The antibody covers a surface of ribosome-binding factor A, from an unclassified member of the Acidobacteriota, made mostly of helices and a short charged loop. Every structure and binding effect described here is the product of computation, with nothing measured.

The target sequence, possibly one domain of the protein, is: MRERGHRAERVAELIREELGELLQCEVKDPRVGFATVIAVHVSADMRTARVAVSILGDESQKKQSMEGLASARNYLRHELAQRLGLRHVPAMVFELDRTEESAQRIEELLRQSRNKP

The starting antibody Fv is: VH: QVQLKQSGPGLVAPSQSLSITCTVSGFSFDLAVVSWVRQPPGKGLEWLGVIYAKDDKLYNSALKSRLTISKDNSKSQVFLKMNSLQSEDTARYYCASFTYKASEPDYWGQGTSVTVSA VL: DVLMTQSPLSLPVSLGDQASISCRSSQSLVNEFRILFLEWYLQKPGQSPKLLIYKASDRASGVPNRFSGSGSGTDFTLKISRVEAEDLGVYYCFQLLINTWTFGGGTKLEIK

The predicted pose of the binder on its target:
Amino acid sequence: MRERGHRAERVAELIREELGELLQCEVKDPRVGFATVIAVHVSADMRTARVAVSILGDESQKKQSMEGLASARNYLRHELAQRLGLRHVPAMVFELDRTEESAQRIEELLRQSRNKP
Amino acid sequence: QVQLKQSGPGLVAPSQSLSITCTVSGFSFDLAVVSWVRQPPGKGLEWLGVIYAKDDKLYNSALKSRLTISKDNSKSQVFLKMNSLQSEDTARYYCASFTYKASEPDYWGQGTSVTVSA
Amino acid sequence: DVLMTQSPLSLPVSLGDQASISCRSSQSLVNEFRILFLEWYLQKPGQSPKLLIYKASDRASGVPNRFSGSGSGTDFTLKISRVEAEDLGVYYCFQLLINTWTFGGGTKLEIK
Repeated sequence: MRERGHRAERVAELIREELGELLQCEVKDPRVGFATVIAVHVSADMRTARVAVSILGDESQKKQSMEGLASARNYLRHELAQRLGLRHVPAMVFELDRTEESAQRIEELLRQSRNKP
Repeated sequence: QVQLKQSGPGLVAPSQSLSITCTVSGFSFDLAVVSWVRQPPGKGLEWLGVIYAKDDKLYNSALKSRLTISKDNSKSQVFLKMNSLQSEDTARYYCASFTYKASEPDYWGQGTSVTVSA
Repeated sequence: DVLMTQSPLSLPVSLGDQASISCRSSQSLVNEFRILFLEWYLQKPGQSPKLLIYKASDRASGVPNRFSGSGSGTDFTLKISRVEAEDLGVYYCFQLLINTWTFGGGTKLEIK
């Protein structure tokens, strides 16, 4: 069901995929390497992206990782604009997701990473 | 052409403070991460600290009580201040800048030779 | 803090030889998702260090394919398949964990 228009949903999915790869593979700040993108929601006017992340580690690691994400935000917007060919990437707001389902999702992604050659 | 230019004194009396300025040009400073590294004569590299885009910082744990890293975005400058210098702090001090992109090479300043002598 | 130990401290070679440099860390540098926290640098005489390898095994832009990095956990290796004159200098491994970033002690690659 299209709730916010087809374009916002597609941009959200592109952001989720590209941002996930950036945080895992491309960012020199190790604090962001503990974060997994769980979901992205792009506003109907395409100006804001709410990015739900889950962070592996204790409360100190979660705090440091959220600080790293906030610090890298401008770099991440710049990189997403380049990769997606967008003139204006939505402003990103990172939110910590603490649900048990997010923890299980991280464990699932960890198993997938360990099975790669 | 990315450049990091360093300025600061080369001779420091014992127990005094060191201040070095690193000026970054040739790429967007708001995307820059700046690290400070020193190398005593004839010895290896020692990391001192890093400042990220939103002024969040990490310091070498052994030195952090004496270190302050700060920046001025309007001037594209990063500052290193180190207090209570002793002879073992004699070294060449480098600033090094990278974007957050892991595959890009770092850019290094020319280094500032600092001698601590009576 | 993470301690980084390199061996050998000095590695004399002839041009064209293979060279192998070891780096060990006091803590695992592999998080649950990837090996991301180990780099290799070359410092040529009179120059600043330059990045060769990031994420333990990925070559930085412009680095020849004769350089290769490998390793896991706490043990890492840099190999140079055919040493050239421009490869001479001091090699440093470098870890960048959230708490502290640490260079190894260096390995000098020199003509025997």

Numbering is sequential along each chain. Antibody residues are labelled heavy-chain or light-chain, and unlabelled residues are the target's. The loop runs from Val27 to Asp29, flanked by helical turns reaching back to Leu23 and on to Phe34, and a neighboring helix presents Ser71, Asn74 and Tyr75. Each mutant is made from, and compared with, the running best, initially the starting Fv.

The first mutant combines heavy-chain Phe98Glu with light-chain Asn31Thr. The phenylalanine rests against Lys28, while the asparagine hydrogen-bonds to the Gly33 backbone and touches Phe34. The pair is computed to be strongly unfavorable. No reliable binding arrangement emerges, so neither substitution can be singled out.

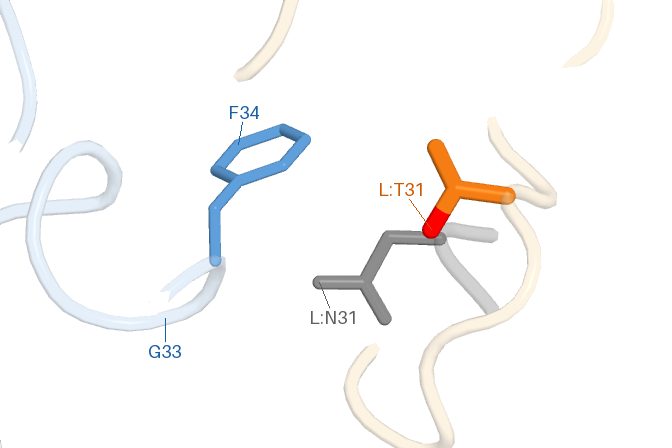
Light-chain Asn31Thr, overlaid on the earlier pose beside Gly33 and Phe34, with the old side chain gray, the new one orange and target residues blue. The close-ups each come from a single predicted structure, whose polar contacts are dashed; only those that persist from model to model count as bonds in the text.

Heavy-chain Asp106Tyr alters a residue with no lasting target contact, and its partner, light-chain Phe33Lys, removes a ring touching Gln24, Leu56 and Leu110. The mutant is computed to be roughly neutral and is not kept. The tyrosine reaches Lys28, and the lysine meets Phe34 and hydrogen-bonds to Thr36 and the Ala35 backbone, perhaps offsetting the lost nonpolar contacts.

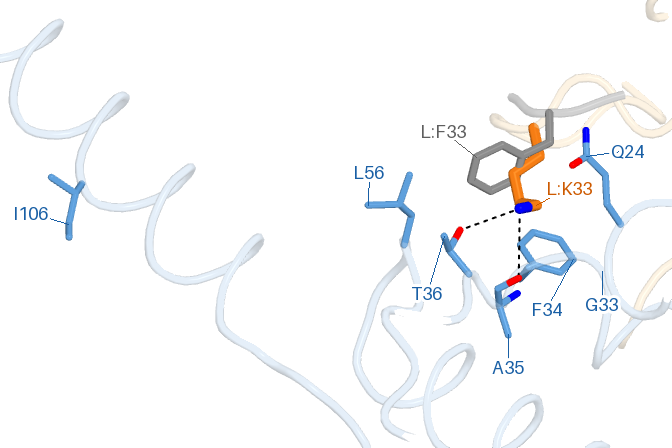
Light-chain Phe33Lys among Gln24, Phe34, Ala35, Thr36 and Leu56.

Heavy-chain Asp30Gln is paired with heavy-chain Tyr100Arg. The aspartate only grazes Asn74, whereas the tyrosine lies among Val27, Asp29, Ala72 and Tyr75 and hydrogen-bonds to Ser71 and, through its backbone, to Lys28. This is computed to be strongly unfavorable, and the complex cannot be modelled with confidence. A flexible, charged arginine is probably a poor replacement for so enclosed a ring.

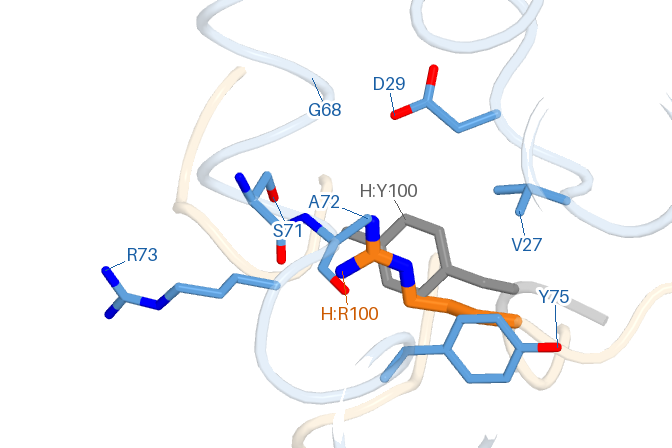
Heavy-chain Tyr100Arg, overlaid on the earlier pose among Val27, Asp29, Ser71, Ala72 and Tyr75.

Heavy-chain Leu31Ile and light-chain Glu32Pro follow. The leucine contacts Asn74, Tyr75 and His78, and the glutamate merely skims Leu56, Leu110 and Arg114. The result is computed to be favorable, and both substitutions enter the running best. Isoleucine keeps Asn74 and Tyr75, while proline settles against Phe34 and Leu56. Its rigid, nonpolar ring plausibly suits that patch, although the two effects are not separated.

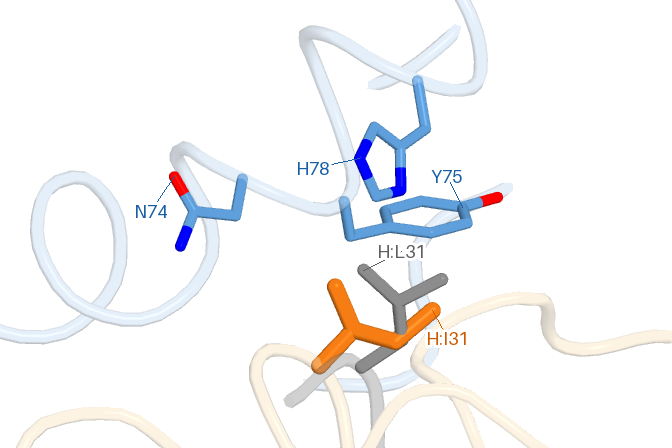
Heavy-chain Leu31Ile beside Asn74, Tyr75 and His78.

Light-chain Pro32Glu reverses that change beside Phe34 and Leu56, together with heavy-chain Lys54Thr, where the lysine lies along Ala70 and Ser71 and bonds to Ser71 through its backbone. The combination is computed to be strongly unfavorable. Glutamate gains a salt bridge to Arg114 but leaves Phe34, threonine touches only Ser71, and heavy-chain Asp56 loses its Ser71 bond and nears the like-charged Glu67. The peripheral salt bridge apparently cannot repay these losses.

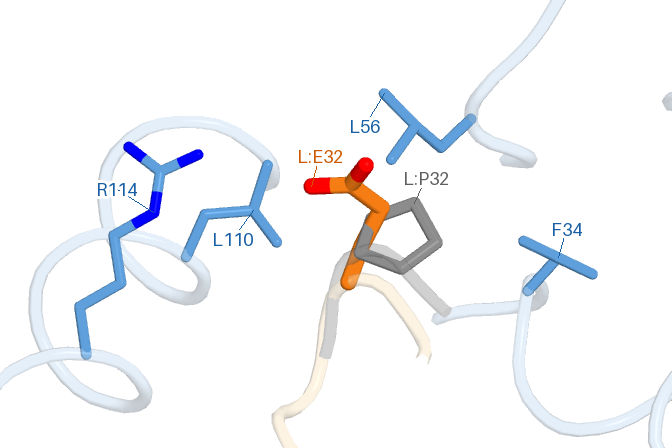
Light-chain Pro32Glu with Phe34, Leu56, Leu110 and Arg114.

Heavy-chain Lys54Asp replaces the same lysine, alongside light-chain Phe33Asn and light-chain Arg34Gly. The phenylalanine now contacts Gln24, Gly33, Phe34 and Leu110, and the arginine brushes Ser113 and Arg114. This mutant is computed to be strongly unfavorable. Asparagine bonds to the Gly33 backbone and aspartate to Ser71, but heavy-chain Ala53 and heavy-chain Asp56 lose their own Ser71 bonds, and the latter again approaches Glu67. Disruption around Ser71 is a likely cause.

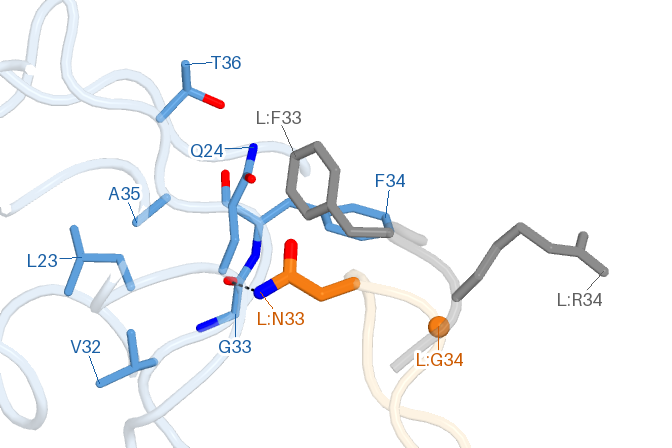
Light-chain Phe33Asn and Arg34Gly near Gln24, Gly33 and Phe34.

Another mutant joins heavy-chain Phe98Met, at Lys28, and light-chain Pro32Ile, at Phe34 and Leu56, with light-chain Arg34Gly at the margin. It is computed to be strongly unfavorable. Methionine and isoleucine preserve their predecessors' contacts, though light-chain Ile35 leaves Gln24. The contacts explain little, but losing a proline and gaining a glycine may loosen this light-chain loop.

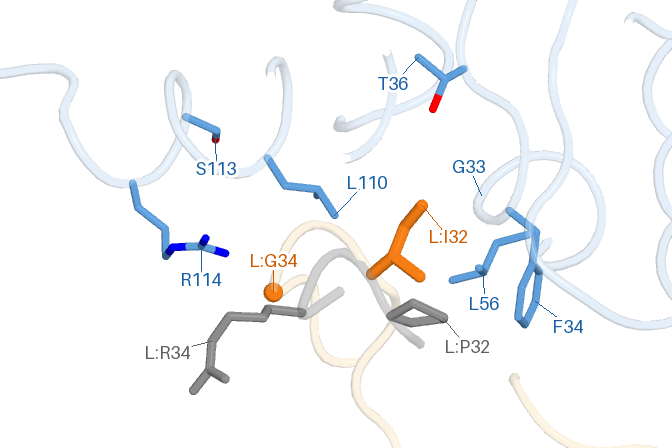
Light-chain Pro32Ile and Arg34Gly near Phe34, Leu56, Ser113 and Arg114.

Heavy-chain Tyr52Asn removes a ring from Asp29 and Arg31, light-chain Phe33Tyr adds a hydroxyl near Gln24 and Phe34, and light-chain Glu39Ile replaces the salt-bridge partner of Lys28. Together they are computed to be strongly unfavorable. No dependable pose remains, possibly because the charged stretch loses support from both chains at once.

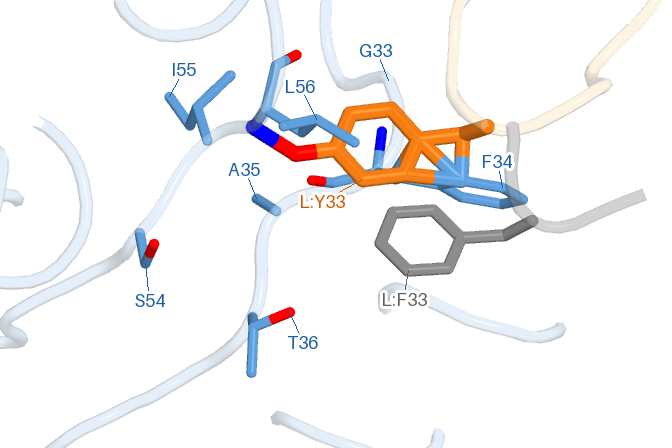
Light-chain Phe33Tyr near Gly33, Phe34, Thr36 and Leu56.

Light-chain Glu39Arg reverses the charge facing Lys28, accompanied by light-chain Ile35Leu, which changes a Gln24 contact, and light-chain Leu97Ala, at a residue grazing Pro30. The set is computed to be strongly unfavorable, and the antibody's placement is uncertain. Losing the salt bridge and confronting lysine with a like charge is the most plausible explanation.

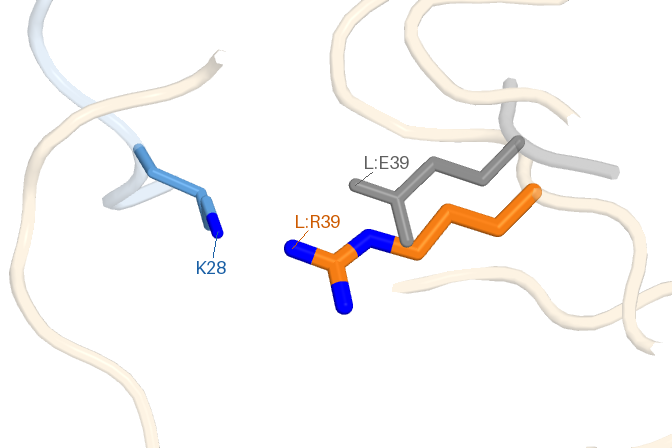
Light-chain Glu39Arg and Lys28.

Heavy-chain Asp30Leu, heavy-chain Ile31His and heavy-chain Phe98Glu replace, respectively, a residue now hydrogen-bonded to Asn74, one touching Asn74 and Tyr75, and the ring against Lys28. The outcome is computed to be unfavorable. Leucine makes no stable contact, histidine exchanges Tyr75 for His78, and glutamate forms a salt bridge with Lys28. Since light-chain Glu39 already pairs with that lysine, another acid may offer too little to offset the losses.

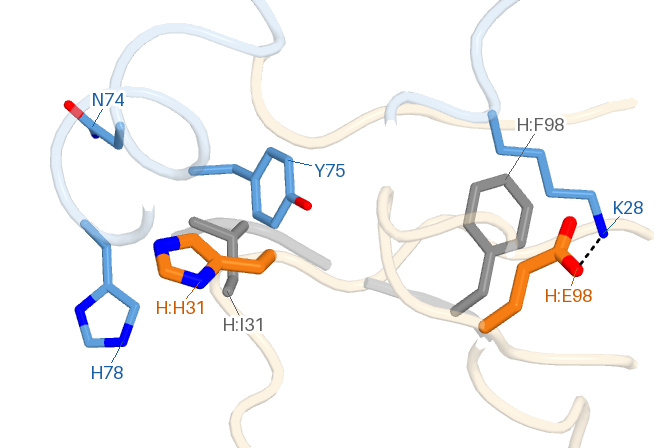
Heavy-chain Ile31His and Phe98Glu with Lys28, Asn74, Tyr75 and His78.

Heavy-chain Phe98Met and light-chain Arg34Gly recur with light-chain Leu96Ser, whose leucine lightly touches Lys28 and Pro30. This mutant is computed to be unfavorable. Methionine scarcely reaches Lys28, serine only skims Pro30, and the light-chain Glu39 salt bridge disappears. The surrounding nonpolar side chains may help hold the lysine in position.

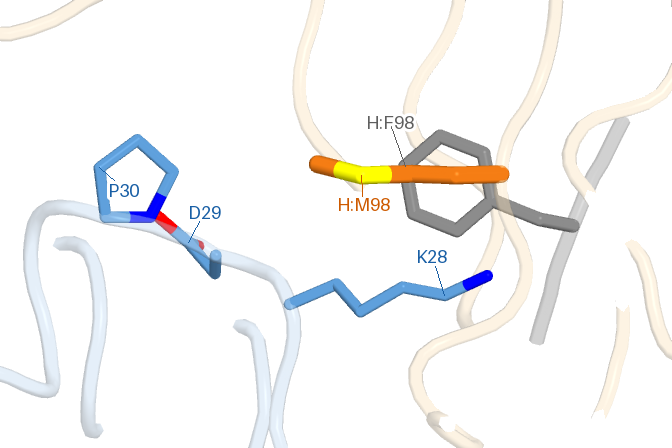
Heavy-chain Phe98Met beside Lys28, Asp29 and Pro30.

Heavy-chain Asp56Glu lengthens an acid that pairs with Arg31 and bonds to Ser71. With it come light-chain Phe33Gln, at Gln24 and Phe34, and light-chain Phe37Val, at Pro30. The three are computed to be strongly unfavorable, yielding no trustworthy complex. Altered salt-bridge geometry and lost aromatic contact could both contribute.

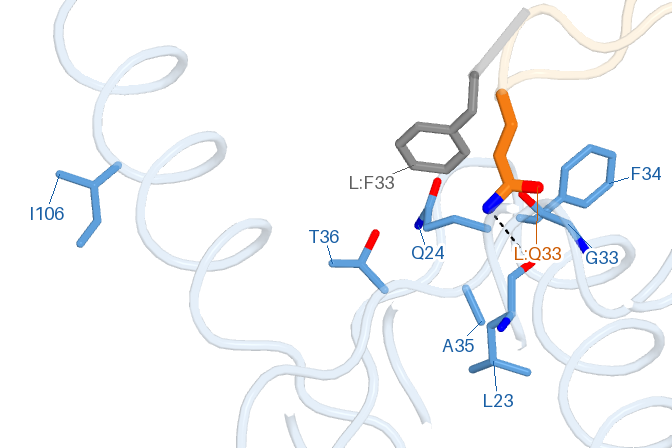
Light-chain Phe33Gln near Gln24, Gly33, Phe34 and Thr36.

Heavy-chain Leu58Tyr changes a residue that stands clear of the target, while light-chain Phe33Trp enlarges the ring by Gln24 and Gly33, and light-chain Arg34Ser shortens the marginal arginine. The mutant is computed to be favorable and becomes the running best. Tyrosine lies against Arg31 and hydrogen-bonds to it, tryptophan bonds to the Gly33 backbone, and serine makes no lasting contact. The added bonds probably account for the gain.

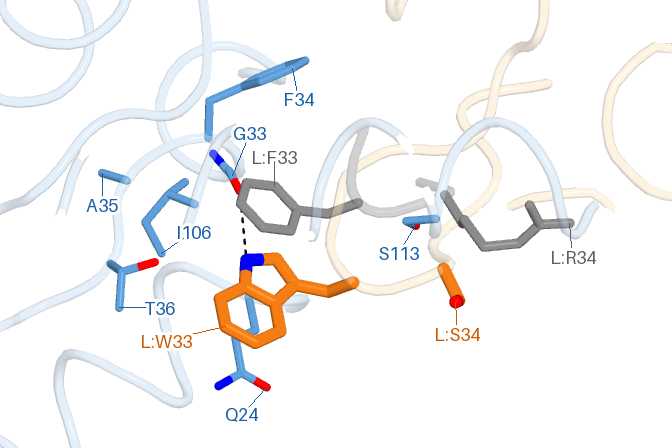
Light-chain Phe33Trp and Arg34Ser near Gln24, Gly33, Phe34 and Ser113.

Heavy-chain Asp30His, at the edge of Asn74, is combined with heavy-chain Phe98Tyr and light-chain Leu96Phe, both at residues touching Lys28. This is computed to be unfavorable. Histidine brushes Tyr75, tyrosine retains Lys28, phenylalanine contacts Pro30 instead, and heavy-chain Tyr100 loses its packing with Ser71. Extra bulk around Lys28 may disturb the fit.

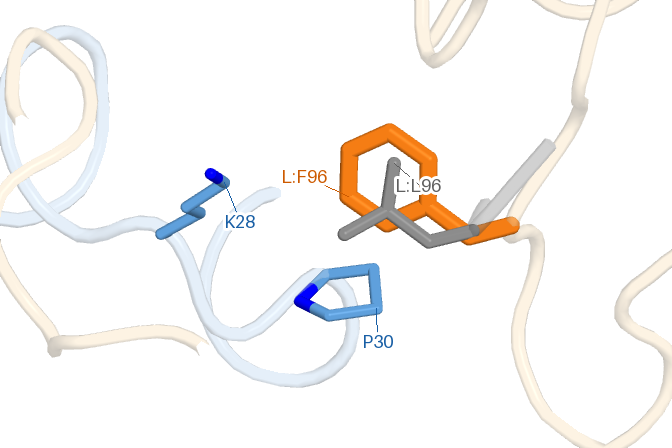
Light-chain Leu96Phe with Lys28 and Pro30.

Heavy-chain Ala102Leu enlarges a residue that touches Glu26 and shares a backbone hydrogen bond with it. Light-chain Trp33Asn replaces the ring at Gln24 and Gly33, and light-chain Ile98Thr alters a residue currently out of contact. The combination is computed to be favorable, and all three are carried forward. Leucine keeps the bond and spreads across Glu26, Val27 and Lys28, asparagine bonds to the Leu23 backbone, and light-chain Asn31 and light-chain Phe37 gain Pro30 and Lys28, respectively. Fuller coverage of the loop seems to outweigh losses elsewhere, including the bond from light-chain Lys55 to the Cys25 backbone.

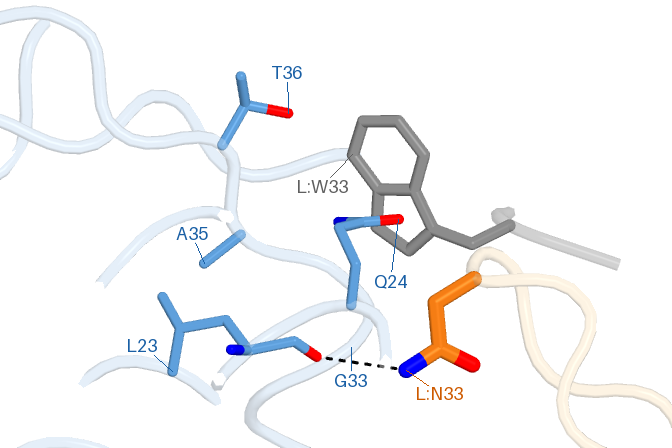
Light-chain Trp33Asn near Leu23, Gln24 and Gly33.

Heavy-chain Lys54Ala trims the lysine at Ala70 and Ser71, which also lies near the like-charged Arg73. It accompanies heavy-chain Phe98Met, at Lys28, and light-chain Asn99Ile, which replaces a hydrogen-bond partner of Gln64. The mutant is computed to be unfavorable. Alanine keeps Ser71 but loses Ala70, methionine still meets Lys28, isoleucine touches Gln64 without bonding, and light-chain Asn31 leaves Pro30. These losses apparently exceed any relief of charge repulsion.

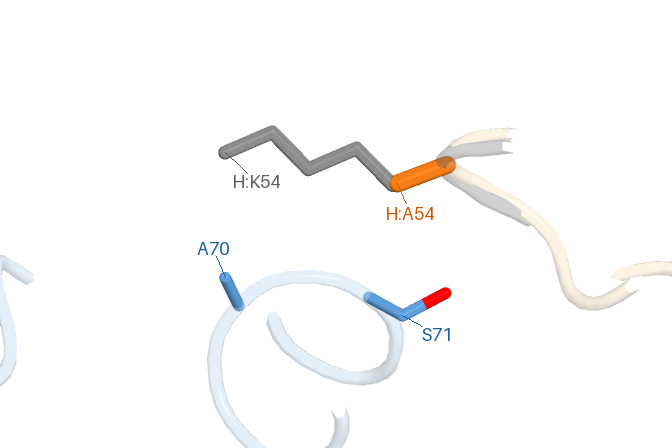
Heavy-chain Lys54Ala beside Ala70 and Ser71.

The best design overall carries heavy-chain Leu31Ile, Leu58Tyr and Ala102Leu, and light-chain Glu32Pro, Phe33Asn, Arg34Ser and Ile98Thr. It is computed to be strongly favorable relative to the start, with a confidently predicted interface.

Its sequence is: VH: QVQLKQSGPGLVAPSQSLSITCTVSGFSFDIAVVSWVRQPPGKGLEWLGVIYAKDDKYYNSALKSRLTISKDNSKSQVFLKMNSLQSEDTARYYCASFTYKLSEPDYWGQGTSVTVSA VL: DVLMTQSPLSLPVSLGDQASISCRSSQSLVNPNSILFLEWYLQKPGQSPKLLIYKASDRASGVPNRFSGSGSGTDFTLKISRVEAEDLGVYYCFQLLTNTWTFGGGTKLEIK

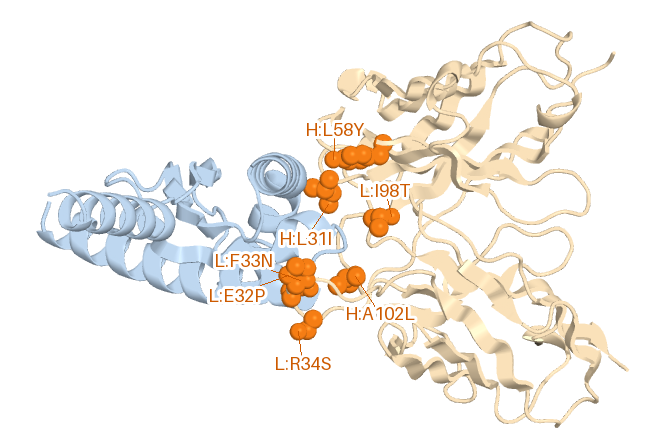
The final complex, with the target pale blue, the antibody pale orange and side chains differing from the start shown as orange spheres.

Because substitutions always come in groups, the preferences at individual positions remain inferences. The predictions favor enclosing Lys28 with an acid, light-chain Glu39, and with nonpolar side chains: heavy-chain Phe98, heavy-chain Leu102, light-chain Phe37 and light-chain Leu96. They favor the ring of heavy-chain Tyr100 between the loop and the Ser71 helix, with heavy-chain Ile31 against Tyr75 and the long heavy-chain Lys54 reaching Ala70. Arg31 is best served by heavy-chain Asp56 and the tyrosines at heavy-chain positions 52 and 58. Phe34 and Leu56 suit a compact proline at light-chain position 32, while light-chain position 33 accepts varied side chains, with hydrogen-bond donors to the target backbone appearing in both of its favorable substitutions. The predictions discourage removing or reversing the acid facing Lys28, replacing the central aromatic rings, shortening heavy-chain Lys54, introducing glycine at light-chain position 34, and trading close packing for an additional salt bridge.